# An antibody Fv against a wheat NB-ARC domain-containing protein

Target sequence: MGLLFVPICNHLSSSLTLLGFSGNQEMERFTKEQEDALHLLVYLQKLKFIDFSKLQSFPAGLQKLTNLKELSVYSCPVVRSLPEDGLPKSLQELNVKYCGNSELKQQCEGLVGIIPNIRL

Starting Fv: VH: QVQLLESGGGLVQPGGSLRLSCAASGFTFDDYFMSWVRQAPGKGLEWVSGISRKRGTTYYADSVKGRFTISRDNSKNTLYLQMNSLRAEDTAVYYCARQEISATGTSYLDYWGQGTLVTVSS VL: QSVLTQPPSASGTPGQRVTISCSGSSSNIGRRDVSWYQQLPGTAPKLLIYKNNERPSGVPDRFSGSKSGTSASLAISGLQSEDEADYYCSAYRFSKFRHVFGGGTKLTVL

The two are predicted to dock like this:
């Protein structure tokens, strides 16, 4: 999560295509600064959040990542819903396996045929 | 060209049941989300229920959850609303509507049927 | 409150420009596209505007939409007697897969 910082993401923005975070046991939500930093990664193709035990929501503004092909929120048991801002139209795969929430799964099922690959 | 035709409305007593149908034509039915929207006499529009493409994941307004069941038969191009445990406040014209939706969060109801009246009264 | 608020009525004379407001919050209109529906007397609603300002095929360009902050507006220029109808704004709750409608505005053409 230290990489979601505006000076760092501004430096990386032209080269970074894959970003993953894992094993965060404390984070409940993304801060505005973290979201702003993420939005600078305009060439990002793959974004992964793995084993965030307290994370309640997706980061806001994911629709701004216009090159994003894959989004994984994997083993994040308290993420309850899709982001209200929507998902990027470029998205080819959405992975929400091992999140354990029936409401999130039901919402992801509504996007079958709109997003080519949905892993529940 | 796109046509939606509701049927099955009528008079029913409180606690009763009614099944609405919506016959669709002029488009590939199983490629579209479908919704039911109702309008009580002299009142505004209220979204009731929606169903996703193909096999149909279902979504409900809180006011009808547990009492109404939306379904679709893609081989017959028909949308259904099974209404159970009907109450006086369910009295409305019920519209079938086709829904556009995108991953970016945009959605709207681009074609509507003419509606069918449901009256719940003693 | 996730309510979309419209004035209950509006009026104008033929040829005039009329606007109908739709007020929401940062959690709905501030983040969501607005659509507008026209309901002529005794008929079903019809899509009039989508994506804030887009017109479906067959809707005249005298109908226009705009959005600013937490408010949306429907404008009707060159008002005609056949424009007498109820008008509804709507926003979509993407995370809940639910449509929310405003209370409607009855437009009278004098």
């Amino acid at each position: 999560m230290g990489l979601l910082f505006v000076p760092i993401c501004n430096h990386l923005s032209s080269s970074l295509t894959l970003l993953g975070f894992s094993g965060n046991q404390e984070m409940e939500r993304f801060t505005k600064e973290q979201e702003d930093a993420l939005h600078l990664l305009v060439y990002l193709q793959k974004l992964k959040f793995i084993d965030f035990s307290k994370l309640q929501s997706f980061p806001a503004g994911l629709q701004k990542l216009t090159n994003l092909k894959e989004l994984s929120v994997y083993s994040c048991p308290v993420v309850r819903s899709l982001p209200e801002d929507g998902l990027p139209k470029s998205l080819q795969e959405l992975n929400v396996k091992y999140c354990g929430n029936s409401e999130l799964k039901q919402q992801c099922e509504g996007l079958v045929g709109i997003i080519p690959n949905i892993r529940l | 060209q796109v046509q939606l035709l509701e049927s099955g409305g009528g008079l029913v007593q409180p606690g009763g049941s009614l099944r609405l149908s919506c016959a669709a034509s002029g488009f590939t039915f199983d490629d579209y989300f479908m919704s039911w929207v109702r309008q009580a006499p002299g009142k505004g529009l209220e979204w009731v229920s929606g169903i996703s493409r193909k096999r149909g994941t279902t979504y409900y307004a809180d006011s009808v959850k547990g009492r109404f069941t939306i379904s679709r038969d893609n081989s017959k191009n028909t949308l259904y609303l099974q209404m159970n445990s009907l109450r006086a406040e369910d009295t409305a014209v019920y519209y079938c509507a086709r829904q556009e939706i995108s991953a970016t969060g945009t959605s709207y109801l681009d074609y509507w049927g003419q509606g069918t009246l449901v009256t719940v009264s003693s | 409150q996730s309510v979309l608020t419209q004035p209950p009525s509006a009026s104008g004379t033929p040829g005039q420009r009329v606007t109908i407001s739709c007020s929401g919050s940062s959690s709905n209109i501030g983040r969501r596209d607005v659509s507008w529906y026209q309901q002529l007397p005794g008929t079903a609603p019809k899509l009039l505007i989508y994506k804030n300002n887009e017109r479906p095929s067959g809707v005249p360009d005298r109908f226009s939409g705009s959005k600013s902050g937490t408010s949306a507006s429907l404008a009707i220029s060159g008002l005609q007697s056949e424009d007498e109808a109820d008008y509804y704004c709507s926003a979509y709750r993407f995370s809940k897969f639910r449509h929310v409608f405003g209370g409607g505005t009855k437009l009278t053409v004098l």

The target was an NB-ARC domain-containing protein from Triticum, possibly a single domain of it. The site combined a loop from Ser81 to Leu91, a helical stretch from Glu103 to Leu111, and the following loop residues, notably Val112 to Ile115. It offered acidic side chains, a lysine, hydrophobic patches and exposed backbone.

All structures and binding effects described here were computed, not measured. Antibody residues carry the label VH or VL and are numbered sequentially along each chain; unlabelled residues belong to the target. Each round modified the current lead, initially the starting Fv, and was judged against it.

## Round 1. VL Arg31

VL Arg31 to Lys altered a CDR-L1 residue that formed a salt bridge with Asp85. Our model estimated that the replacement left binding about the same, and it was not kept.

The lysine gave up the bridge and lay against Glu84. Keeping a positive charge near this acidic pair may have been sufficient.

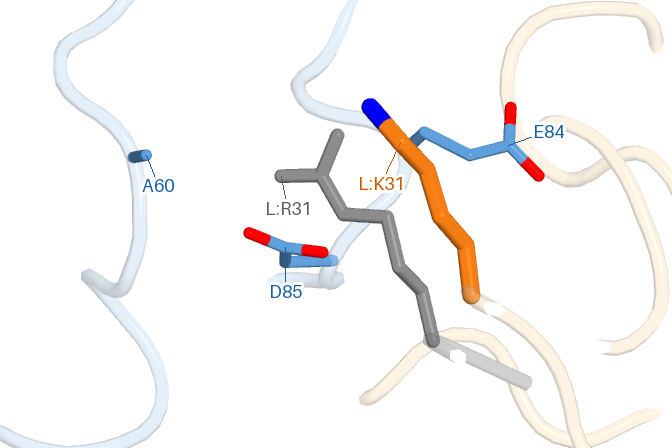
VL Arg31 to Lys near Glu84 and Asp85, with the old side chain gray, the new one orange and target residues blue. The close-ups each come from a single predicted structure, whose polar contacts are dashed; a bond that most other predictions lack is treated as absent in the text.

## Round 2. VH Thr58, VH Thr104 and VL Phe94

This round combined VH Thr58 to Ser, VH Thr104 to Asp and VL Phe94 to His. The backbones of the threonines hydrogen-bonded to Gln106 and Leu87, respectively, and VH Thr104 also touched Lys89. The phenylalanine, in CDR-L3, rested on Leu82, Gly86 and Leu111. In the prediction, the variant looked neither better nor worse than the current lead, which stayed.

Both VH backbone bonds survived, and VH Asp104 added a salt bridge to Lys89, but the histidine only grazed the target. An electrostatic gain may have offset lost hydrophobic packing.

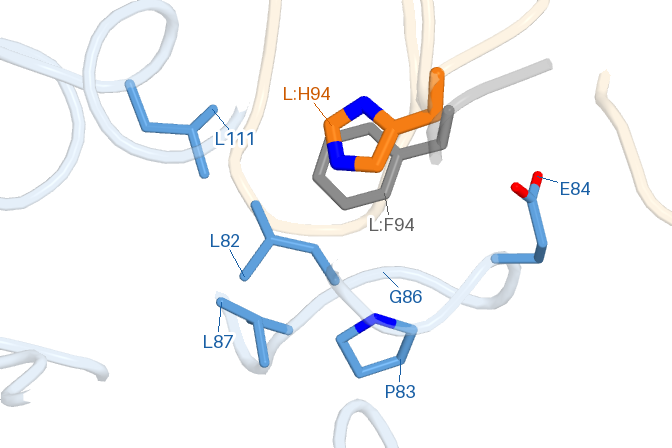
VL Phe94 to His beside Leu82, Gly86 and Leu111.

## Round 3. VL Phe94

VL Phe94 to Tyr added a hydroxyl to the ring that contacted Leu82, Gly86 and Leu111. It was expected to weaken binding and was dropped.

Tyrosine kept those contacts and the backbone bond to Glu84, although VL Arg32 lost its packing against Glu84. The contacts offered no clear explanation; possibly the longer, hydroxyl-tipped ring fitted poorly among the leucines.

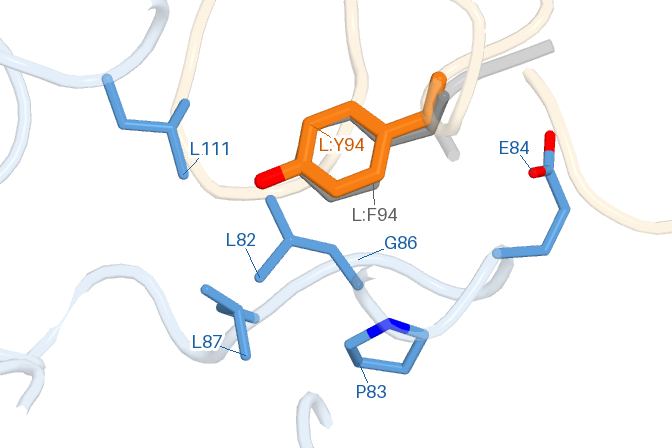
VL Phe94 to Tyr beside Leu82, Gly86 and Leu111.

## Round 4. VL Arg93

VL Arg93 to Asp reversed the charge of a CDR-L3 residue salt-bridged to Glu84. Our model estimated that it greatly diminished binding, and the current lead stood.

The variant could not be placed reliably on the target. A carboxylate facing Glu84 would probably have turned attraction into repulsion.

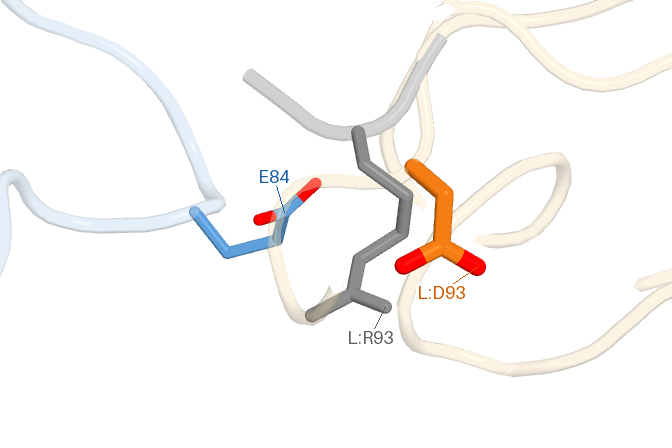
VL Arg93 to Asp near Glu84, with the variant overlaid on the earlier design's pose.

## Round 5. VL Ser95

VL Ser95 to Thr added a methyl group in CDR-L3. The serine hydrogen-bonded to Glu84 through both side chain and backbone, and to Gln107 through its backbone. The variant looked like a better binder in the model and became the current lead.

Threonine packed against Leu82 and Gln107, while the serine's hydrogen bonds disappeared from this structure. The methyl probably supplied useful nonpolar contact while keeping the residue compact.

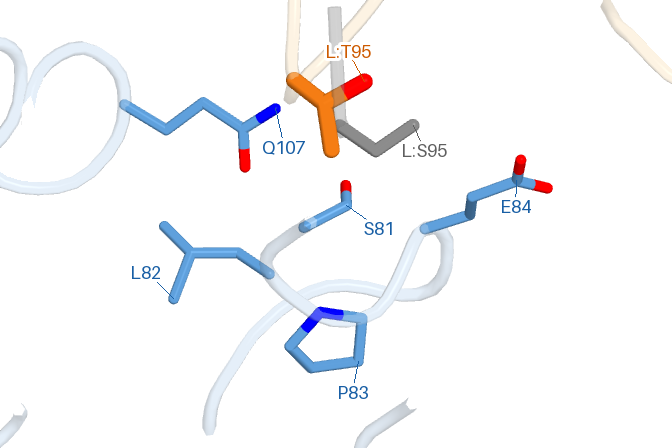
VL Ser95 to Thr near Leu82, Glu84 and Gln107.

## Round 6. VH Ser52, VH Thr57 and VH Ser102

The replacements were VH Ser52 to Leu, VH Thr57 to Phe and VH Ser102 to Asn. In CDR-H2, VH Ser52 brushed Glu109 and Gly110, while VH Thr57 touched Gln106 and hydrogen-bonded to Glu109. In CDR-H3, VH Ser102 skimmed Leu111 and Ile114. The set was expected to weaken binding severely and was discarded.

The leucine reached Gly110 and the phenylalanine lay on Glu109 without a hydrogen bond; the asparagine remained peripheral. VH Thr58 and VH Tyr59 both lost their bonds to Gln106, suggesting that the added bulk displaced CDR-H2 from the helix.

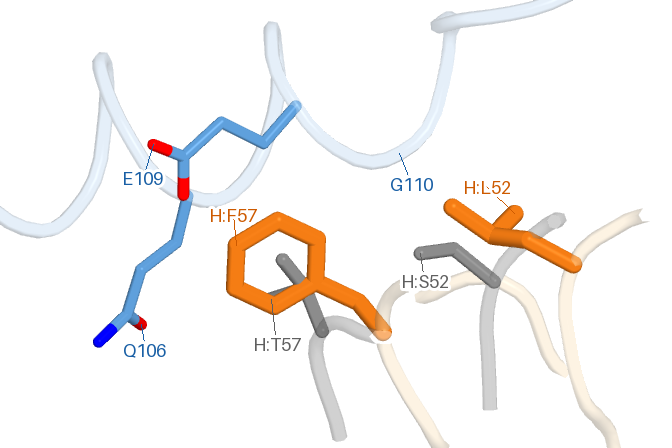
VH Thr57 to Phe and VH Ser52 to Leu near Gln106, Glu109 and Gly110.

## Round 7. VH Thr58, VH Ala103 and VH Gly105

VH Thr58 to Ser accompanied two CDR-H3 replacements, VH Ala103 to Ile and VH Gly105 to Ala. The threonine's backbone bonded to Gln106, the original alanine touched Ile115 and paired with the Leu87 backbone, and the glycine lay close to Gly86. Our model estimated that the combination boosted binding, and all three were carried forward.

Both backbone interactions persisted. VH Ile103 now reached Leu87, Pro88, Lys89, Leu111, Ile114 and Ile115, while VH Ala105 only brushed Glu84 to Gly86. Filling this largely hydrophobic hollow was a plausible source of the gain, though the isoleucine was not tested alone.

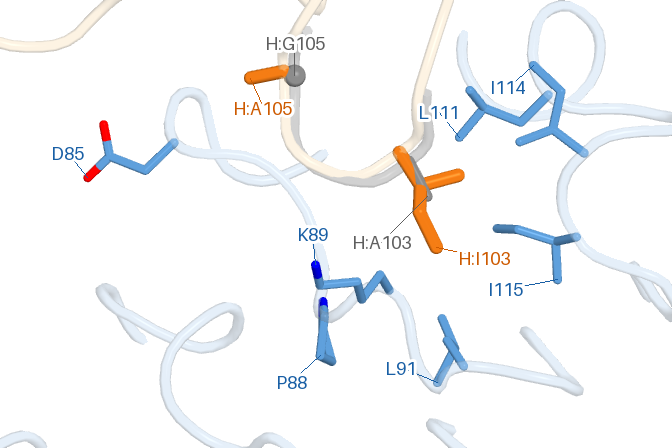
VH Ala103 to Ile and VH Gly105 to Ala near Asp85, Pro88, Leu111, Ile114 and Ile115.

## Round 8. VH Arg53

VH Arg53 to Pro changed a CDR-H2 residue that hydrogen-bonded to the Gly113 backbone and lay against Gly113 and Ile114. The variant looked like a worse binder in the model and was set aside.

Proline made only glancing contact with Gly110 and Val112. Besides removing the arginine's interactions, its ring may have constrained the loop unfavorably.

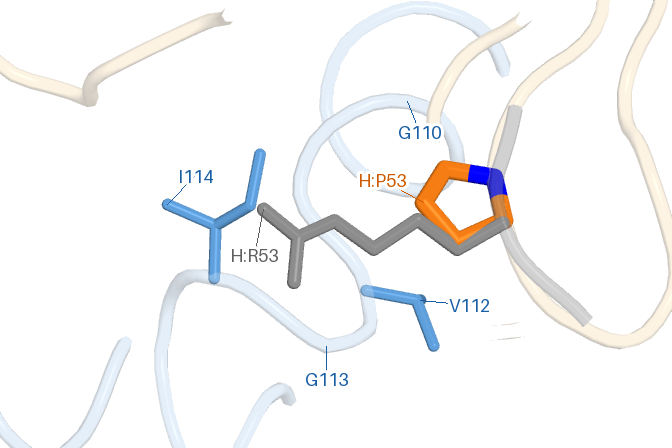
VH Arg53 to Pro near Gly110, Val112, Gly113 and Ile114.

## Round 9. VH Thr57, VH Thr104 and VL Thr95

The replacements were VH Thr57 to Ser, VH Thr104 to Ala and VL Thr95 to Asn. These threonines contacted, in order, Gln106 and Glu109; Lys89; and Leu82, Glu84 and Gln107. The combination was expected to weaken binding markedly and was not adopted.

VH Ser57 kept only packing on Glu109. VH Ala104 still touched Lys89 and bonded to the Leu87 backbone, as VL Asn95 did to the Leu82 backbone. These new bonds apparently failed to compensate for losing the branched side chains, but the cost could not be assigned to one position.

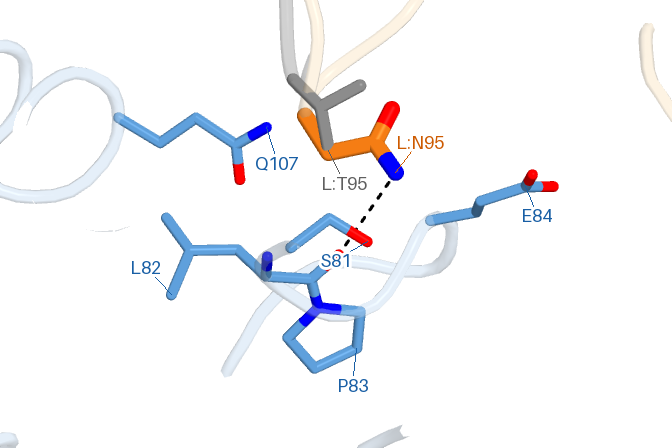
VL Thr95 to Asn near Leu82, Glu84 and Gln107.

## Round 10. VH Thr104

VH Thr104 to Arg lengthened the CDR-H3 side chain resting on Lys89. Our model estimated that it sharply diminished binding, so the threonine stayed.

Arginine touched Gln63 and Pro88 as well as Lys89. Its positive charge beside the lysine probably outweighed the wider contact, consistent with the tolerated aspartate-containing variant of round 2.

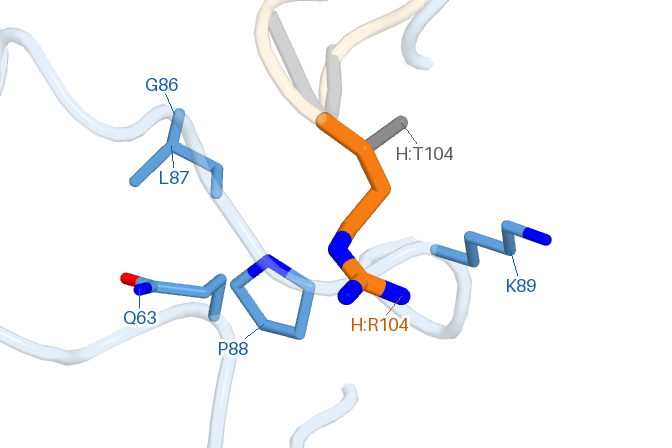
VH Thr104 to Arg near Gln63, Pro88 and Lys89.

## Round 11. VH Ser52, VH Ile103 and VL Thr95

This round joined VH Ser52 to Thr, VH Ile103 to Pro and VL Thr95 to Ser. The serine sat on Gly110, the isoleucine filled the hollow between Leu87 and Ile115, and the threonine touched Leu82, Glu84 and Gln107. The variant looked like a much worse binder in the model, and the current lead was retained.

VH Thr52 stayed on Gly110. Proline kept the backbone bond to Leu87 but packed only against Ile114 and Ile115, while VL Ser95 traded packing for hydrogen bonds. VH Thr57 also lost hold of Glu109. Reduced packing at several places was the likely cause.

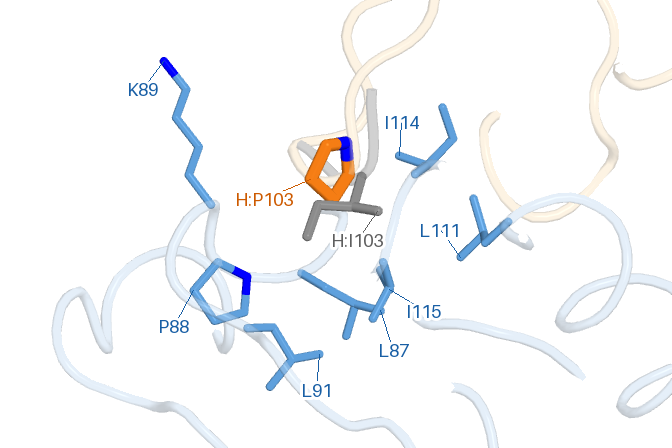
VH Ile103 to Pro near Leu87, Pro88, Leu111, Ile114 and Ile115.

## Round 12. VH Arg53, VL Tyr92 and VL Phe97

The replacements were VH Arg53 to Asn, VL Tyr92 to Phe and VL Phe97 to Met. The arginine engaged Gly113 and Ile114, the tyrosine had no consistent target contact, and the phenylalanine covered Gln107, Gly110 and Leu111. The set was expected to improve binding and gave the new current lead.

VH Asn53 and VL Phe92 scarcely reached the target, and VL Met97 retained only Gln107. Elsewhere, VH Phe33 settled onto Gly110 and Ile114 and VL Phe94 onto Leu82, while the VL Arg31 bridge to Asp85 was lost. The replaced residues' contacts did not explain the gain; neighboring rings may have seated better. Evidently the arginine's bond to Gly113 was dispensable here.

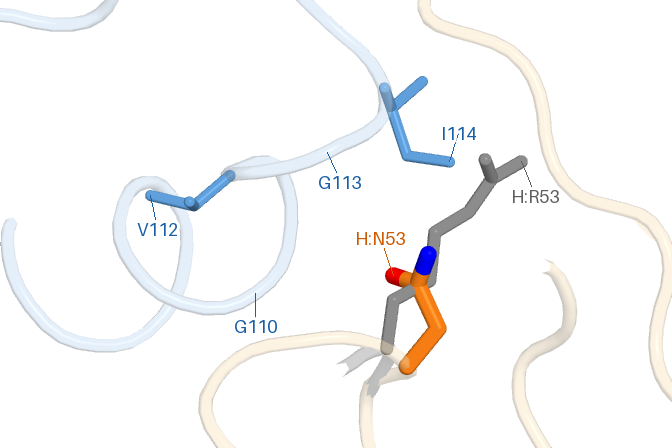
VH Arg53 to Asn near Gly110, Val112, Gly113 and Ile114.

## Round 13. VH Tyr59, VL Phe92 and VL Thr95

VH Tyr59 to Leu was combined with VL Phe92 to Lys and VL Thr95 to Tyr. The tyrosine hydrogen-bonded to the backbones of Gln106 and Gly110, and the phenylalanine brushed Glu84. The threonine by now touched Ser81 and hydrogen-bonded to Glu84. Our model estimated that the set greatly diminished binding, and it was rejected.

No dependable pose emerged. Leucine could not reproduce the tyrosine's hydrogen bonding, and a large ring at VL 95 may have crowded the target loop, but neither effect was isolated.

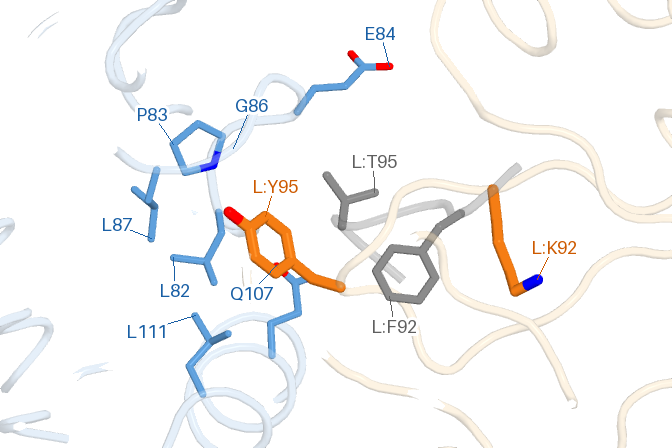
VL Thr95 to Tyr and VL Phe92 to Lys near Leu82, Glu84 and Gln107.

## Round 14. VH Lys54, VH Ala105 and VL Phe94

The replacements were VH Lys54 to Gln, VH Ala105 to Glu and VL Phe94 to Tyr. The original residues rested, respectively, on Val112; Asp85; and Leu82, Gly86 and Leu111. The variant looked like a far worse binder in the model and was not kept.

Its placement on the target was uncertain. The glutamate may have been repelled by Asp85, compounding a tyrosine already unfavorable in round 3.

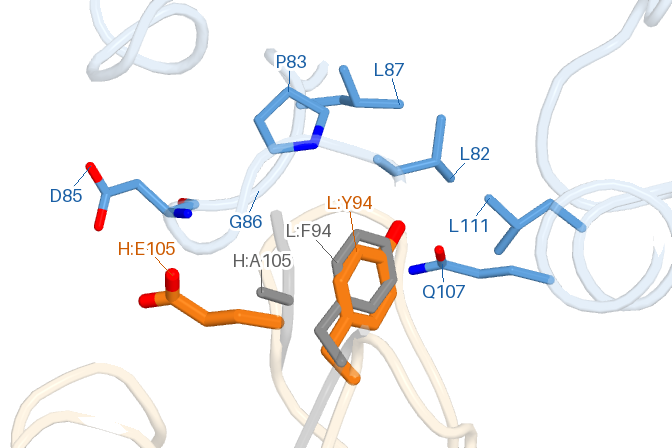
VL Phe94 to Tyr and VH Ala105 to Glu near Leu82, Asp85, Gly86 and Leu111.

## The final design

The best design was the lead from round 12. It carried VH Asn53, Ser58, Ile103 and Ala105, with VL Phe92, Thr95 and Met97. It was predicted to bind far better than the starting Fv, with a confidently modelled interface.

Final Fv: VH: QVQLLESGGGLVQPGGSLRLSCAASGFTFDDYFMSWVRQAPGKGLEWVSGISNKRGTSYYADSVKGRFTISRDNSKNTLYLQMNSLRAEDTAVYYCARQEISITATSYLDYWGQGTLVTVSS VL: QSVLTQPPSASGTPGQRVTISCSGSSSNIGRRDVSWYQQLPGTAPKLLIYKNNERPSGVPDRFSGSKSGTSASLAISGLQSEDEADYYCSAFRFTKMRHVFGGGTKLTVL

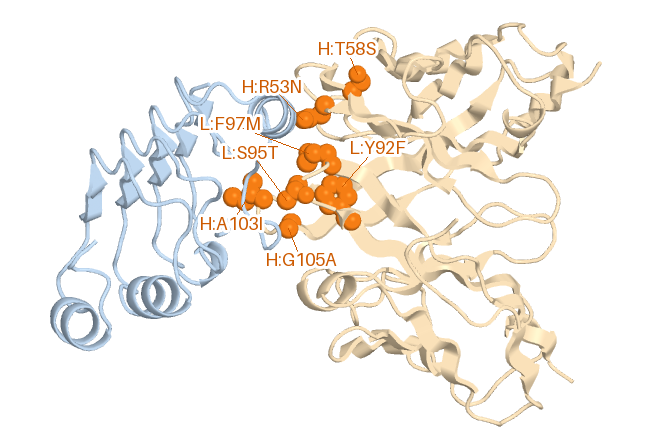
The final complex, with the target pale blue, the Fv pale orange and side chains that differ from the start as orange spheres.

## What the target wants from a binder

The predictions favored nonpolar packing between the two target segments. VL Phe94 covered Leu82, Gly86 and Leu111, and VH Phe33 covered Gly110 and Ile114. A branched hydrophobic residue at VH 103 filled the hollow around Pro88 and Ile115 while its backbone paired with Leu87, although its benefit was seen only in combination. Threonine at VL 95 was the one improvement established alone.

Along the helix, the favored designs kept small residues at VH 52 and 57, a backbone bond from VH 58 to Gln106, and VH Tyr59 bonded to the target backbone. They also placed positive charge near target acids, with VL Arg32 at Glu84 and VL Lys96 at Glu103, and retained VL Arg93.

The predictions argued against aspartate at VL 93, arginine at VH 104 beside Lys89, tyrosine at VL 94 and proline at VH 53. Less directly, they disfavored acid at VH 105 and extra bulk at VH 52, VH 57 or VL 95. Added hydrogen bonds or wider contact did not by themselves improve predicted binding; shape and charge had to suit the site as well.